Side-chain changes in a nanobody modelled against a DUF4468 domain-containing protein

Target, a DUF4468 domain-containing protein (possibly one domain of it): MKRLLTFTLLVFLSLFAFAQQKPEPFGLKLGISTKEETMNVIAKEGGRVVDSGYKVIKGDVVNPNVEGVVVRRLPVDNLVSATFWFFKGKLYKIEYLFPLSMEKEEFYMVYEQLKKKYGNPRRYVRPYLADGIAEWNFGDVRMSLIAPWVSRSMYLIYEHTPTAREVERSDQEVFDKETAKPKRGL

Starting nanobody: DVQLVESGGGSVQAGGSLRLSCAASGRTSDLNAVAWFRQAPGKEREFVVAIKRIGGSTSYADSVKGRFTISVDNAKDTVYLQMNSLKPEDTAVYYCAATMSFLLEAEDFAYWGLGTQVTVSS

This is the structural model for those sequences.
């Protein structure tokens, strides 16, 4: 009785703790870390910025509240590039780009590393005659591994979901202001 | 999954104009670039134009600069290609393609439409 209860409690605590560990790539906290902190981490890790700018909404209209920074040379095995997205100066999304072979080996390799670290995903689709996807939810952070069936590229996306909804609202506000302007010549 | 559907293709005489549309559906919030490619009979598929989500930067093939204009309407998840001053050599199947990458080689594009035929008569 006593040993069985102790064993059961240890198993539940292990599963619970394992399922609640949020991802913090390079110590970065989605929804909390600032652009300045993120750029300092990128520099410390040897990353090179190769592109940056505001998010495009329509034509040449951008959302000045949403900025993306594209980085290469971060110390992640087989990484082609990483994109860091900021809303009002706070990091809310990280997108990793990896190569993907026809055999989808890279998906299974990264999947097994993520599964070992974070446990089973909430959604899993093998990349076989369909897009591969593995998704984990960590409360306010979603982690998605995506292997499109016909692509040479695979993606690992970390997203602070409450902030992503704010970004959608901000995009719509910018779009509405632009379309409410009087048209020249009418 | 992301699905792309082209429309607006057709036949036009040289010097005419056409406007192609590409409607995207599904997981579109992660797309970082959209492009048009074209393929004429007996030729390899060629890049026409792309637009990236960062800064609205556009890249045009030299053969279409000044005649073609790409634009986006992210609220409708739609990309447009305005084709003016059309020439017989613009005759091809036009494909919309999208990627979560900022790399613009054909093999970096994960999602493709089925294409729309554009025919330009002399």
């Amino acid at each position: 009785m006593k040993r069985l209860l102790t064993f059961t409690l240890l198993v539940f605590l292990s599963l619970f703790a394992f399922a609640q560990q949020k991802p913090e790539p390079f110590g970065l906290k989605l929804g909390i870390s600032t652009k300045e902190e993120t750029m300092n981490v990128i520099a410390k890790e040897g990353g090179r910025v190769v592109d940056s700018g505001y998010k495009v909404i329509k034509g040449d209209v951008v959302n000045p509240n949403v900025e993306g920074v594209v980085v290469r040379r971060l110390p992640v095995d087989n990484l082609v590039s990483a994109t860091f997205w900021f809303f009002k100066g706070k990091l809310y999304k990280i997108e990793y780009l990896f190569p993907l072979s026809m055999e989808k080996e890279e998906f299974y390799m990264v999947y097994e590393q993520l599964k070992k670290k974070y446990g089973n995903p909430r959604r899993y689709v093998r990349p076989y005659l369909a897009d591969g996807i593995a998704e984990w939810n960590f409360g306010d952070v979603r982690m998605s591994l995506i292997a499109p069936w016909v692509s040479r590229s695979m993606y690992l996306i970390y997203e602070h979901t409450p902030t992503a909804r704010e970004v959608e609202r901000s995009d719509q506000e910018v779009f509405d202001k632009e379309t409410a302007k009087p048209k020249r010549g009418l | 999954d992301v699905q792309l559907v082209e429309s607006g293709g057709g036949s036009v005489q040289a010097g005419g104009s056409l406007r192609l549309s590409c409607a995207a559906s599904g997981r579109t919030s992660d797309l970082n670039a959209v492009a048009w490619f074209r393929q004429a009979p007996g030729k390899e598929r060629e890049f026409v134009v792309a637009i990236k989500r960062i800064g609205g930067s556009t890249s045009y093939a030299d053969s279409v600069k000044g005649r073609f204009t790409i634009s986006v309407d992210n609220a409708k998840d739609t990309v447009y290609l305005q084709m003016n001053s059309l020439k017989p050599e613009d005759t091809a199947v036009y494909y919309c393609a999208a990627t979560m990458s900022f790399l613009l080689e054909a093999e970096d594009f994960a999602y493709w439409g089925l294409g729309t035929q554009v025919t330009v008569s002399s």

The site was mostly a face of β-strands. Target G53, G68, V70, T83, W85, L97, I146 and Y155 supplied largely nonpolar surface, interspersed with charged D51, K93, E95 and E135 and bordered by loops at 55–59 and 150–152. All three CDRs and a few framework residues of the binder met this surface. Residues are numbered sequentially along each chain, not by an antibody scheme. Structures and outcomes were all computed, and no binding was measured. The starting nanobody served as the initial lead.

The CDR2 changes K52->R/I54->S were strongly disfavored by the calculation, and the complex could not be modelled reliably. Binder K52 had formed a salt bridge with target D51, while I54 had rested against target S52, G53, G68 and W85. Arginine keeps the charge but alters its reach, and serine removes most of the nonpolar bulk. Either could have been responsible.

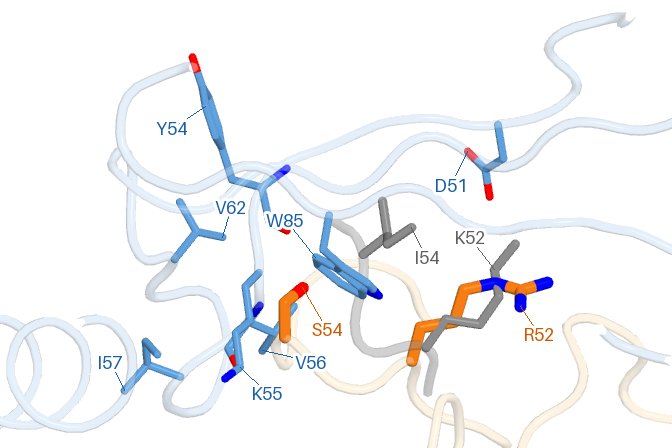
K52->R/I54->S overlaid on the lead's pose near target D51, Y54 and W85, with old side chains in gray, new ones in orange and target residues in blue. These views use one predicted model apiece and draw its polar contacts as dashes; a bond that most other predictions lack is treated as absent in the text.

I54->S/D108->N was predicted to be highly damaging, again leaving the placement uncertain. Binder D108, in CDR3, had only grazed target S153 and Y155, and asparagine preserves its shape while removing its charge. Suspicion therefore fell on the serine shared with the previous design, although it had not been tested alone.

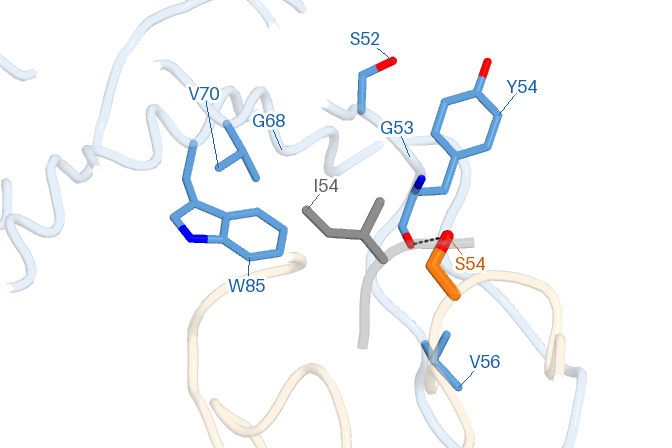
I54->S beside target S52, G53, G68 and W85.

The calculation heavily disfavored F102->R in CDR3 and gave no dependable structure for the complex. The binder's phenylalanine had covered target V70 and T83. Arginine would bring a charge that is costly to bury against these uncharged side chains, which probably explains the result.

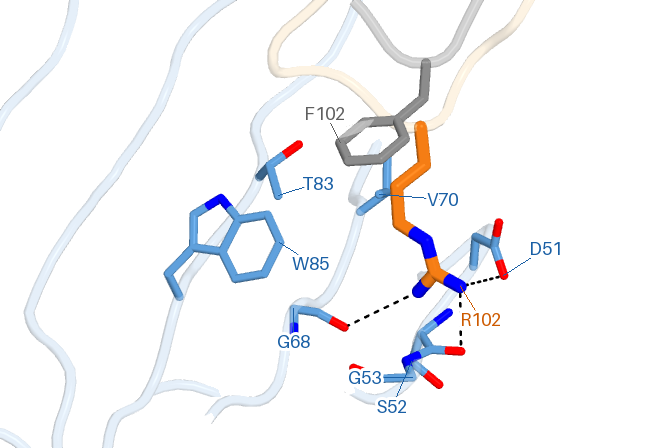
F102->R beside target V70, T83 and W85.

E107->D/Y111->F, both in CDR3, was predicted to be damaging, and its orientation on the target was unresolved. Binder E107 had lain against target R152, and Y111 had made glancing contact with target D131, I146 and P148. The changes shortened an acid and removed a hydroxyl, but their effects could not be separated.

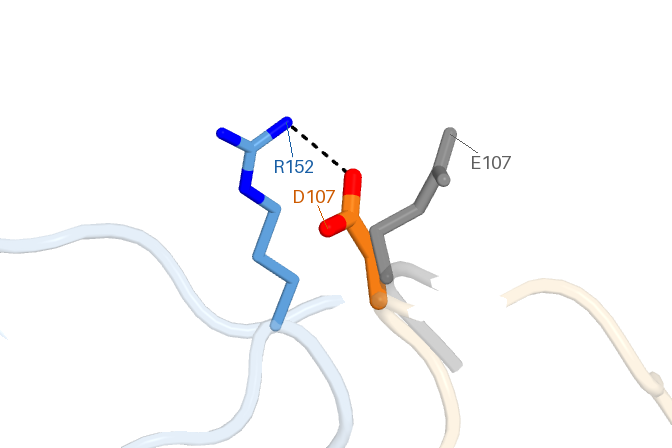
E107->D beside target R152.

For S101->R/Y111->K, the predicted damage was severe, and no trustworthy arrangement emerged. Binder S101 had sat against target L97, and Y111 at the edge of the contact. Two long cations may have been hard to accommodate near a leucine and the positive target R152, though neither change could be blamed individually.

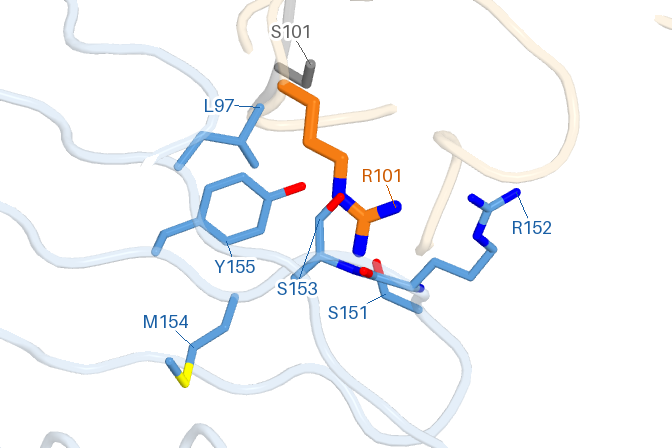
S101->R overlaid on the lead's pose near target L97, R152 and Y155.

I54->W was strongly disfavored, with the binder no longer reliably positioned. The isoleucine had occupied the surface over target G53 and G68, next to W85. Since tryptophan is also hydrophobic, the likely problem was an indole ring too large for that space.

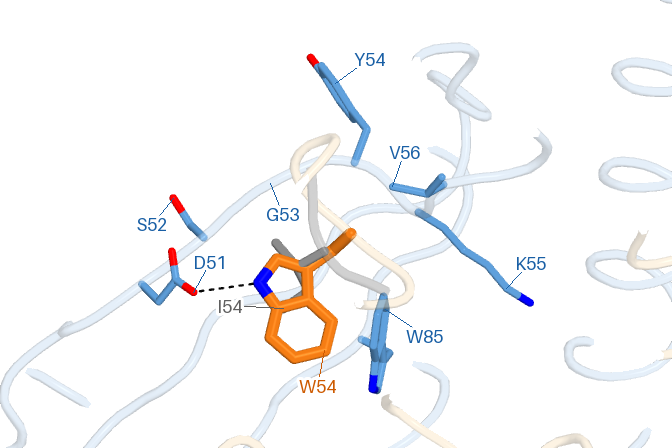
I54->W beside target S52, G53 and W85.

In CDR1, R27->F was predicted to be very damaging and left the binding mode undetermined. Binder R27 had made a salt bridge with target E135, a hydrogen bond to S144 and nonpolar contact with I146. Phenylalanine could supply only the last of these. The polar interactions apparently mattered more than any relief of repulsion from nearby target R142.

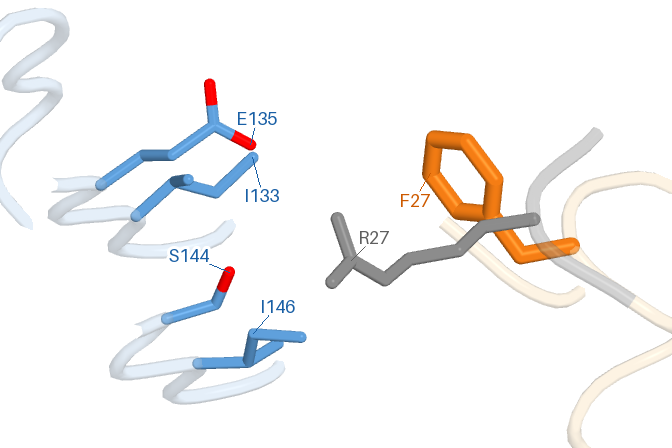
R27->F beside target E135, S144 and I146.

E107->D on its own was disfavored by the calculation. Like the glutamate, the binder's aspartate lay against target R152, and it added a backbone-to-backbone hydrogen bond with that residue. These contacts did not explain the decline, but the result suggested that this change had contributed to the earlier outcome of E107->D/Y111->F.

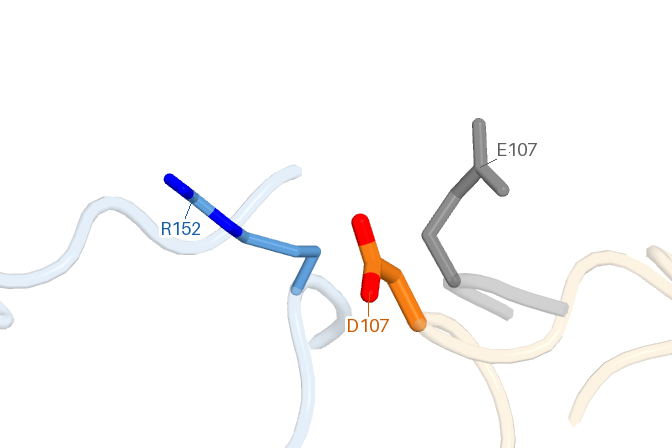
E107->D beside target R152.

A large penalty was predicted for D30->G in CDR1, and the modelled complex became unreliable. Binder D30 had paired with target K93 and touched I157, despite lying near the acidic target residues E95 and E159. Glycine removes both the salt bridge and the side-chain contact, and its flexibility may also have loosened the loop.

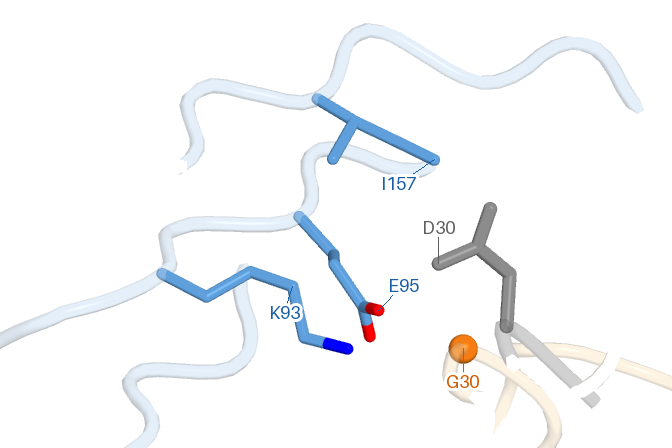
D30->G beside target K93, E95 and I157.

I54->L was favored by the calculation, and this design became the current lead. The binder's leucine kept the contacts with target S52, G53, G68 and W85 and also reached D51. Leucine is the same size as isoleucine but branches farther from the backbone. Taken with the serine and tryptophan designs, this suggested a preference for a medium-sized aliphatic group over the flat surface left by the target's glycines.

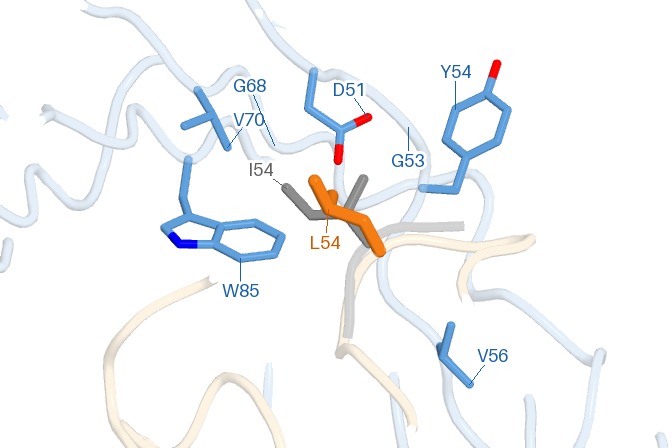
I54->L beside target D51, G53, G68 and W85.

F102->L was predicted to be advantageous and was carried forward with L54. In the preceding lead, binder F102 had touched target V70, T83 and W85, whereas leucine retained only V70 and T83. Elsewhere, binder Y111 gained a hydrogen bond and close contact with target D131, and binder S101 lost contact with target L97. A smaller hydrophobic residue may have let CDR3 settle differently, although the local contacts alone did not account for the gain.

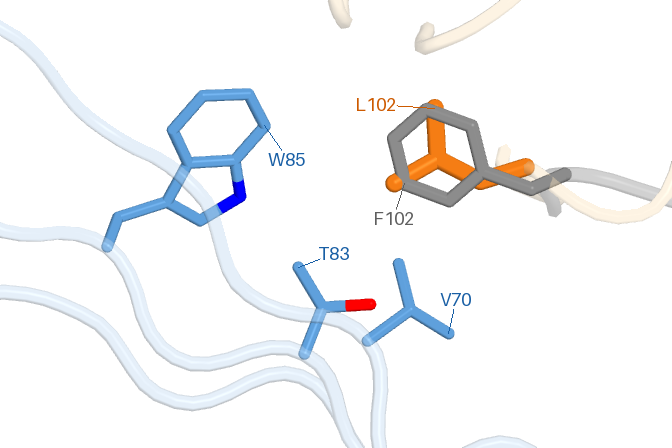
F102->L beside target V70, T83 and W85.

The calculation disfavored the CDR2 pair I51->Y/R53->E. Binder I51 had only brushed target G59, whereas tyrosine lay against target V56 and hydrogen-bonded to the backbone of V56, I57 and K58. Binder position 53 kept its backbone bond to target V56, and D108 gained a backbone hydrogen bond to target Y155. In the framework, however, binder V72 lost its backbone bond to target G59, and N74 lost its bond to target V56 and its snug fit against I57. With gains and losses mixed, the contacts did not show whether the tyrosine or the charge reversal caused the decline.

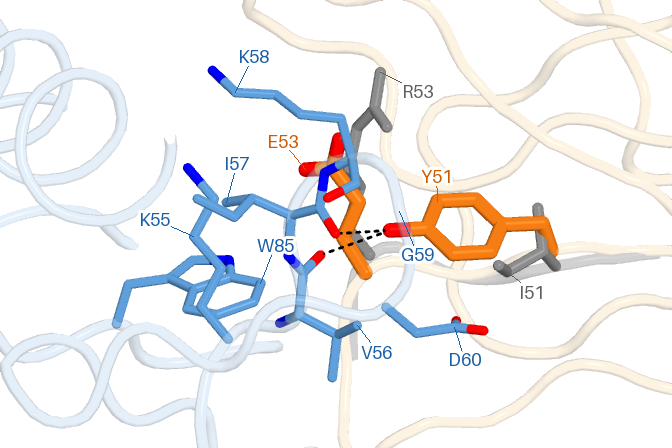
I51->Y/R53->E beside target K55, V56, I57, K58 and G59.

N32->L/L102->K was predicted to be severely damaging and yielded no credible docking. Binder N32, in CDR1, had hydrogen-bonded to target E95, which a leucine side chain cannot do. Lysine at binder position 102 introduced a charge where leucine had met target V70 and T83. This echoed F102->R, but either change could have sufficed.

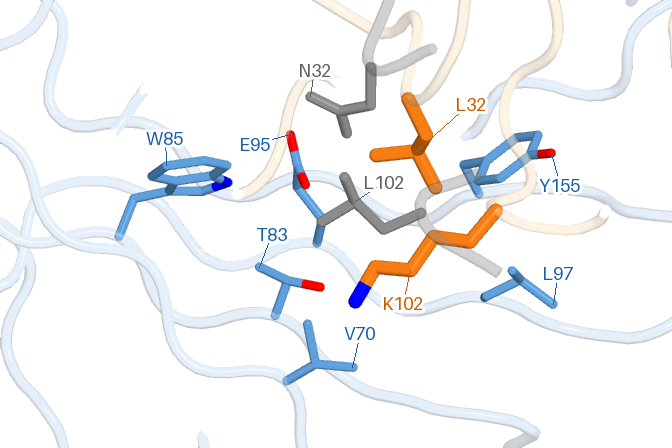
N32->L/L102->K overlaid on the lead's pose near target V70, T83 and E95.

I51->F/D108->Y was favored, and both changes joined L54 and L102 in the current lead. Binder F51 rested against target V56, replacing the faint contact of isoleucine with G59. At binder position 108, the aspartate's hydrogen bond to target S153 gave way to tyrosine contacts with target V80 and L97 and a backbone hydrogen bond to Y155. Neighboring CDR3 residues also engaged, with binder S101 meeting target L97, L102 meeting W85 and L103 meeting S81.

Broader nonpolar coverage plausibly drove the improvement, although neither change was isolated. The hydrogen bonds from binder V72 and N74 to target G59 and V56 were lost here as they had been with I51->Y/R53->E, so they appeared dispensable.

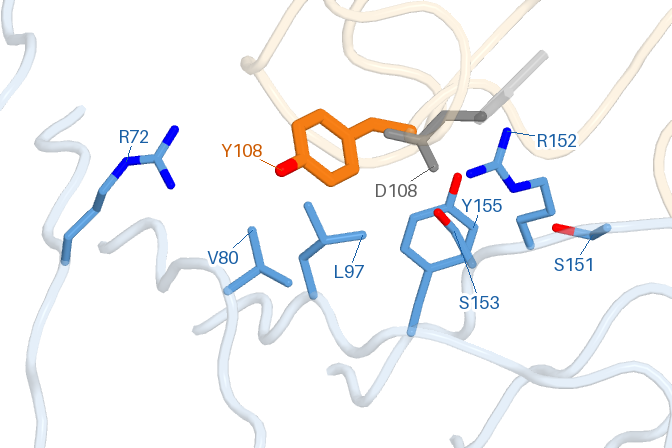
D108->Y beside target V80, L97, S153 and Y155.

L54->S/L102->F was strongly disfavored by the calculation. Binder S54 hydrogen-bonded to the backbone of target G53 and still touched W85, but gave up the leucine's packing against D51, S52, G53 and G68. Binder F102 met the same target residues as leucine, V70, T83 and W85. Binder R53 lost contact with target K55, A110 lost its backbone bond to target Y155, and D30 lay close to the like-charged target E95. Because phenylalanine had been accommodated in earlier leads, the serine probably accounted for much of the penalty.

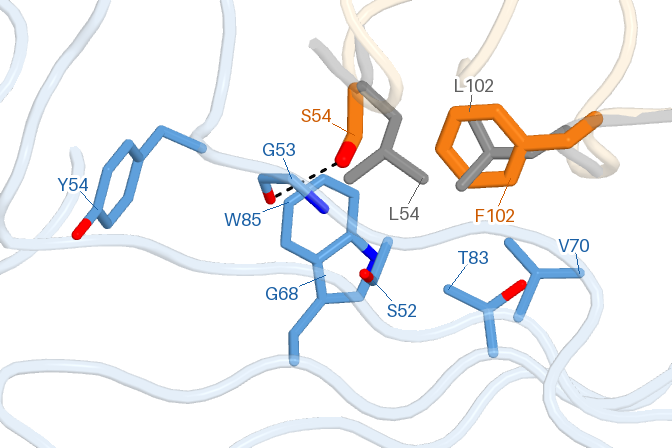
L54->S/L102->F beside target G53, G68, V70, T83 and W85.

With L54->W, the calculation predicted heavy damage and could not place the binder with confidence. The binder's leucine had fitted among target D51, S52, G53, G68 and W85. Tryptophan had now been disfavored in two different backgrounds, supporting a size limit at this position.

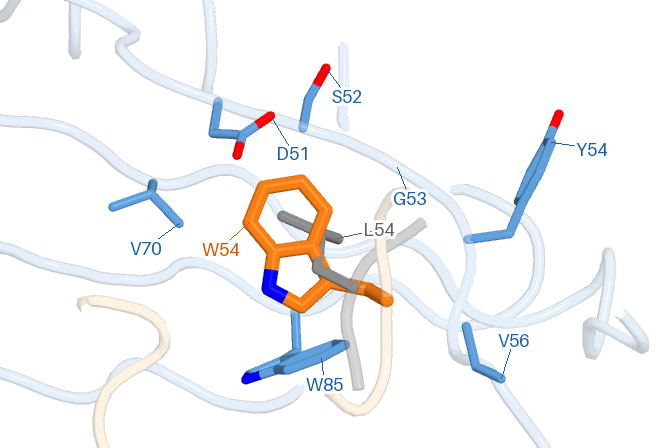
L54->W beside target D51, S52, G53 and W85.

T99->S in CDR3 was predicted to be tolerated, with essentially no change, and the current lead was kept. Serine preserved the threonine's hydrogen bond to target Y155, and binder S57 picked up a contact with target V56. The threonine methyl group thus seemed to add little.

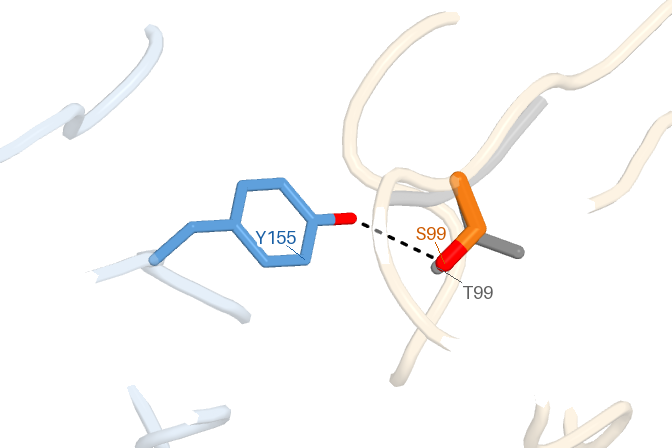
T99->S beside target Y155.

The best design overall carried I51->F/I54->L/F102->L/D108->Y. It was strongly favored over the starting nanobody, and its interface was predicted with confidence.

Final nanobody: DVQLVESGGGSVQAGGSLRLSCAASGRTSDLNAVAWFRQAPGKEREFVVAFKRLGGSTSYADSVKGRFTISVDNAKDTVYLQMNSLKPEDTAVYYCAATMSLLLEAEYFAYWGLGTQVTVSS

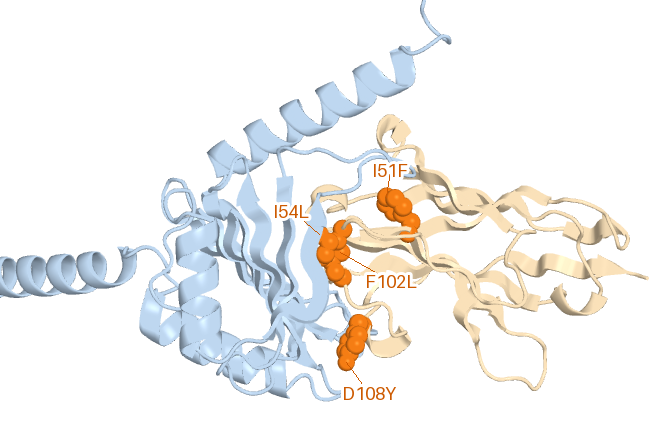
The whole final complex, with the target in pale blue, the binder in pale orange and side chains that differ from the start as orange spheres.

Against this target, the predictions favored well-fitted hydrophobic residues supported by specific polar contacts. Leucine was preferred at binder position 54, over target G53 and G68, and at position 102, against target V70, T83 and W85. Aromatic residues at binder positions 51 and 108, reaching target V56 and the V80/L97 patch respectively, were favored as a pair. The predictions also favored keeping binder R27 opposite target E135 and S144, D30 opposite K93, and glutamate rather than aspartate at 107. Either threonine or serine served at binder position 99, facing target Y155. Binder K52 and N32 kept their links to target D51 and E95, though their individual importance was not established.

The calculations argued against tryptophan at binder position 54, a positive charge at 102 and removal of the charged side chains at 27 and 30. Serine at 54 and the cationic pair at 101 and 111 were also disfavored, on evidence from combined changes only.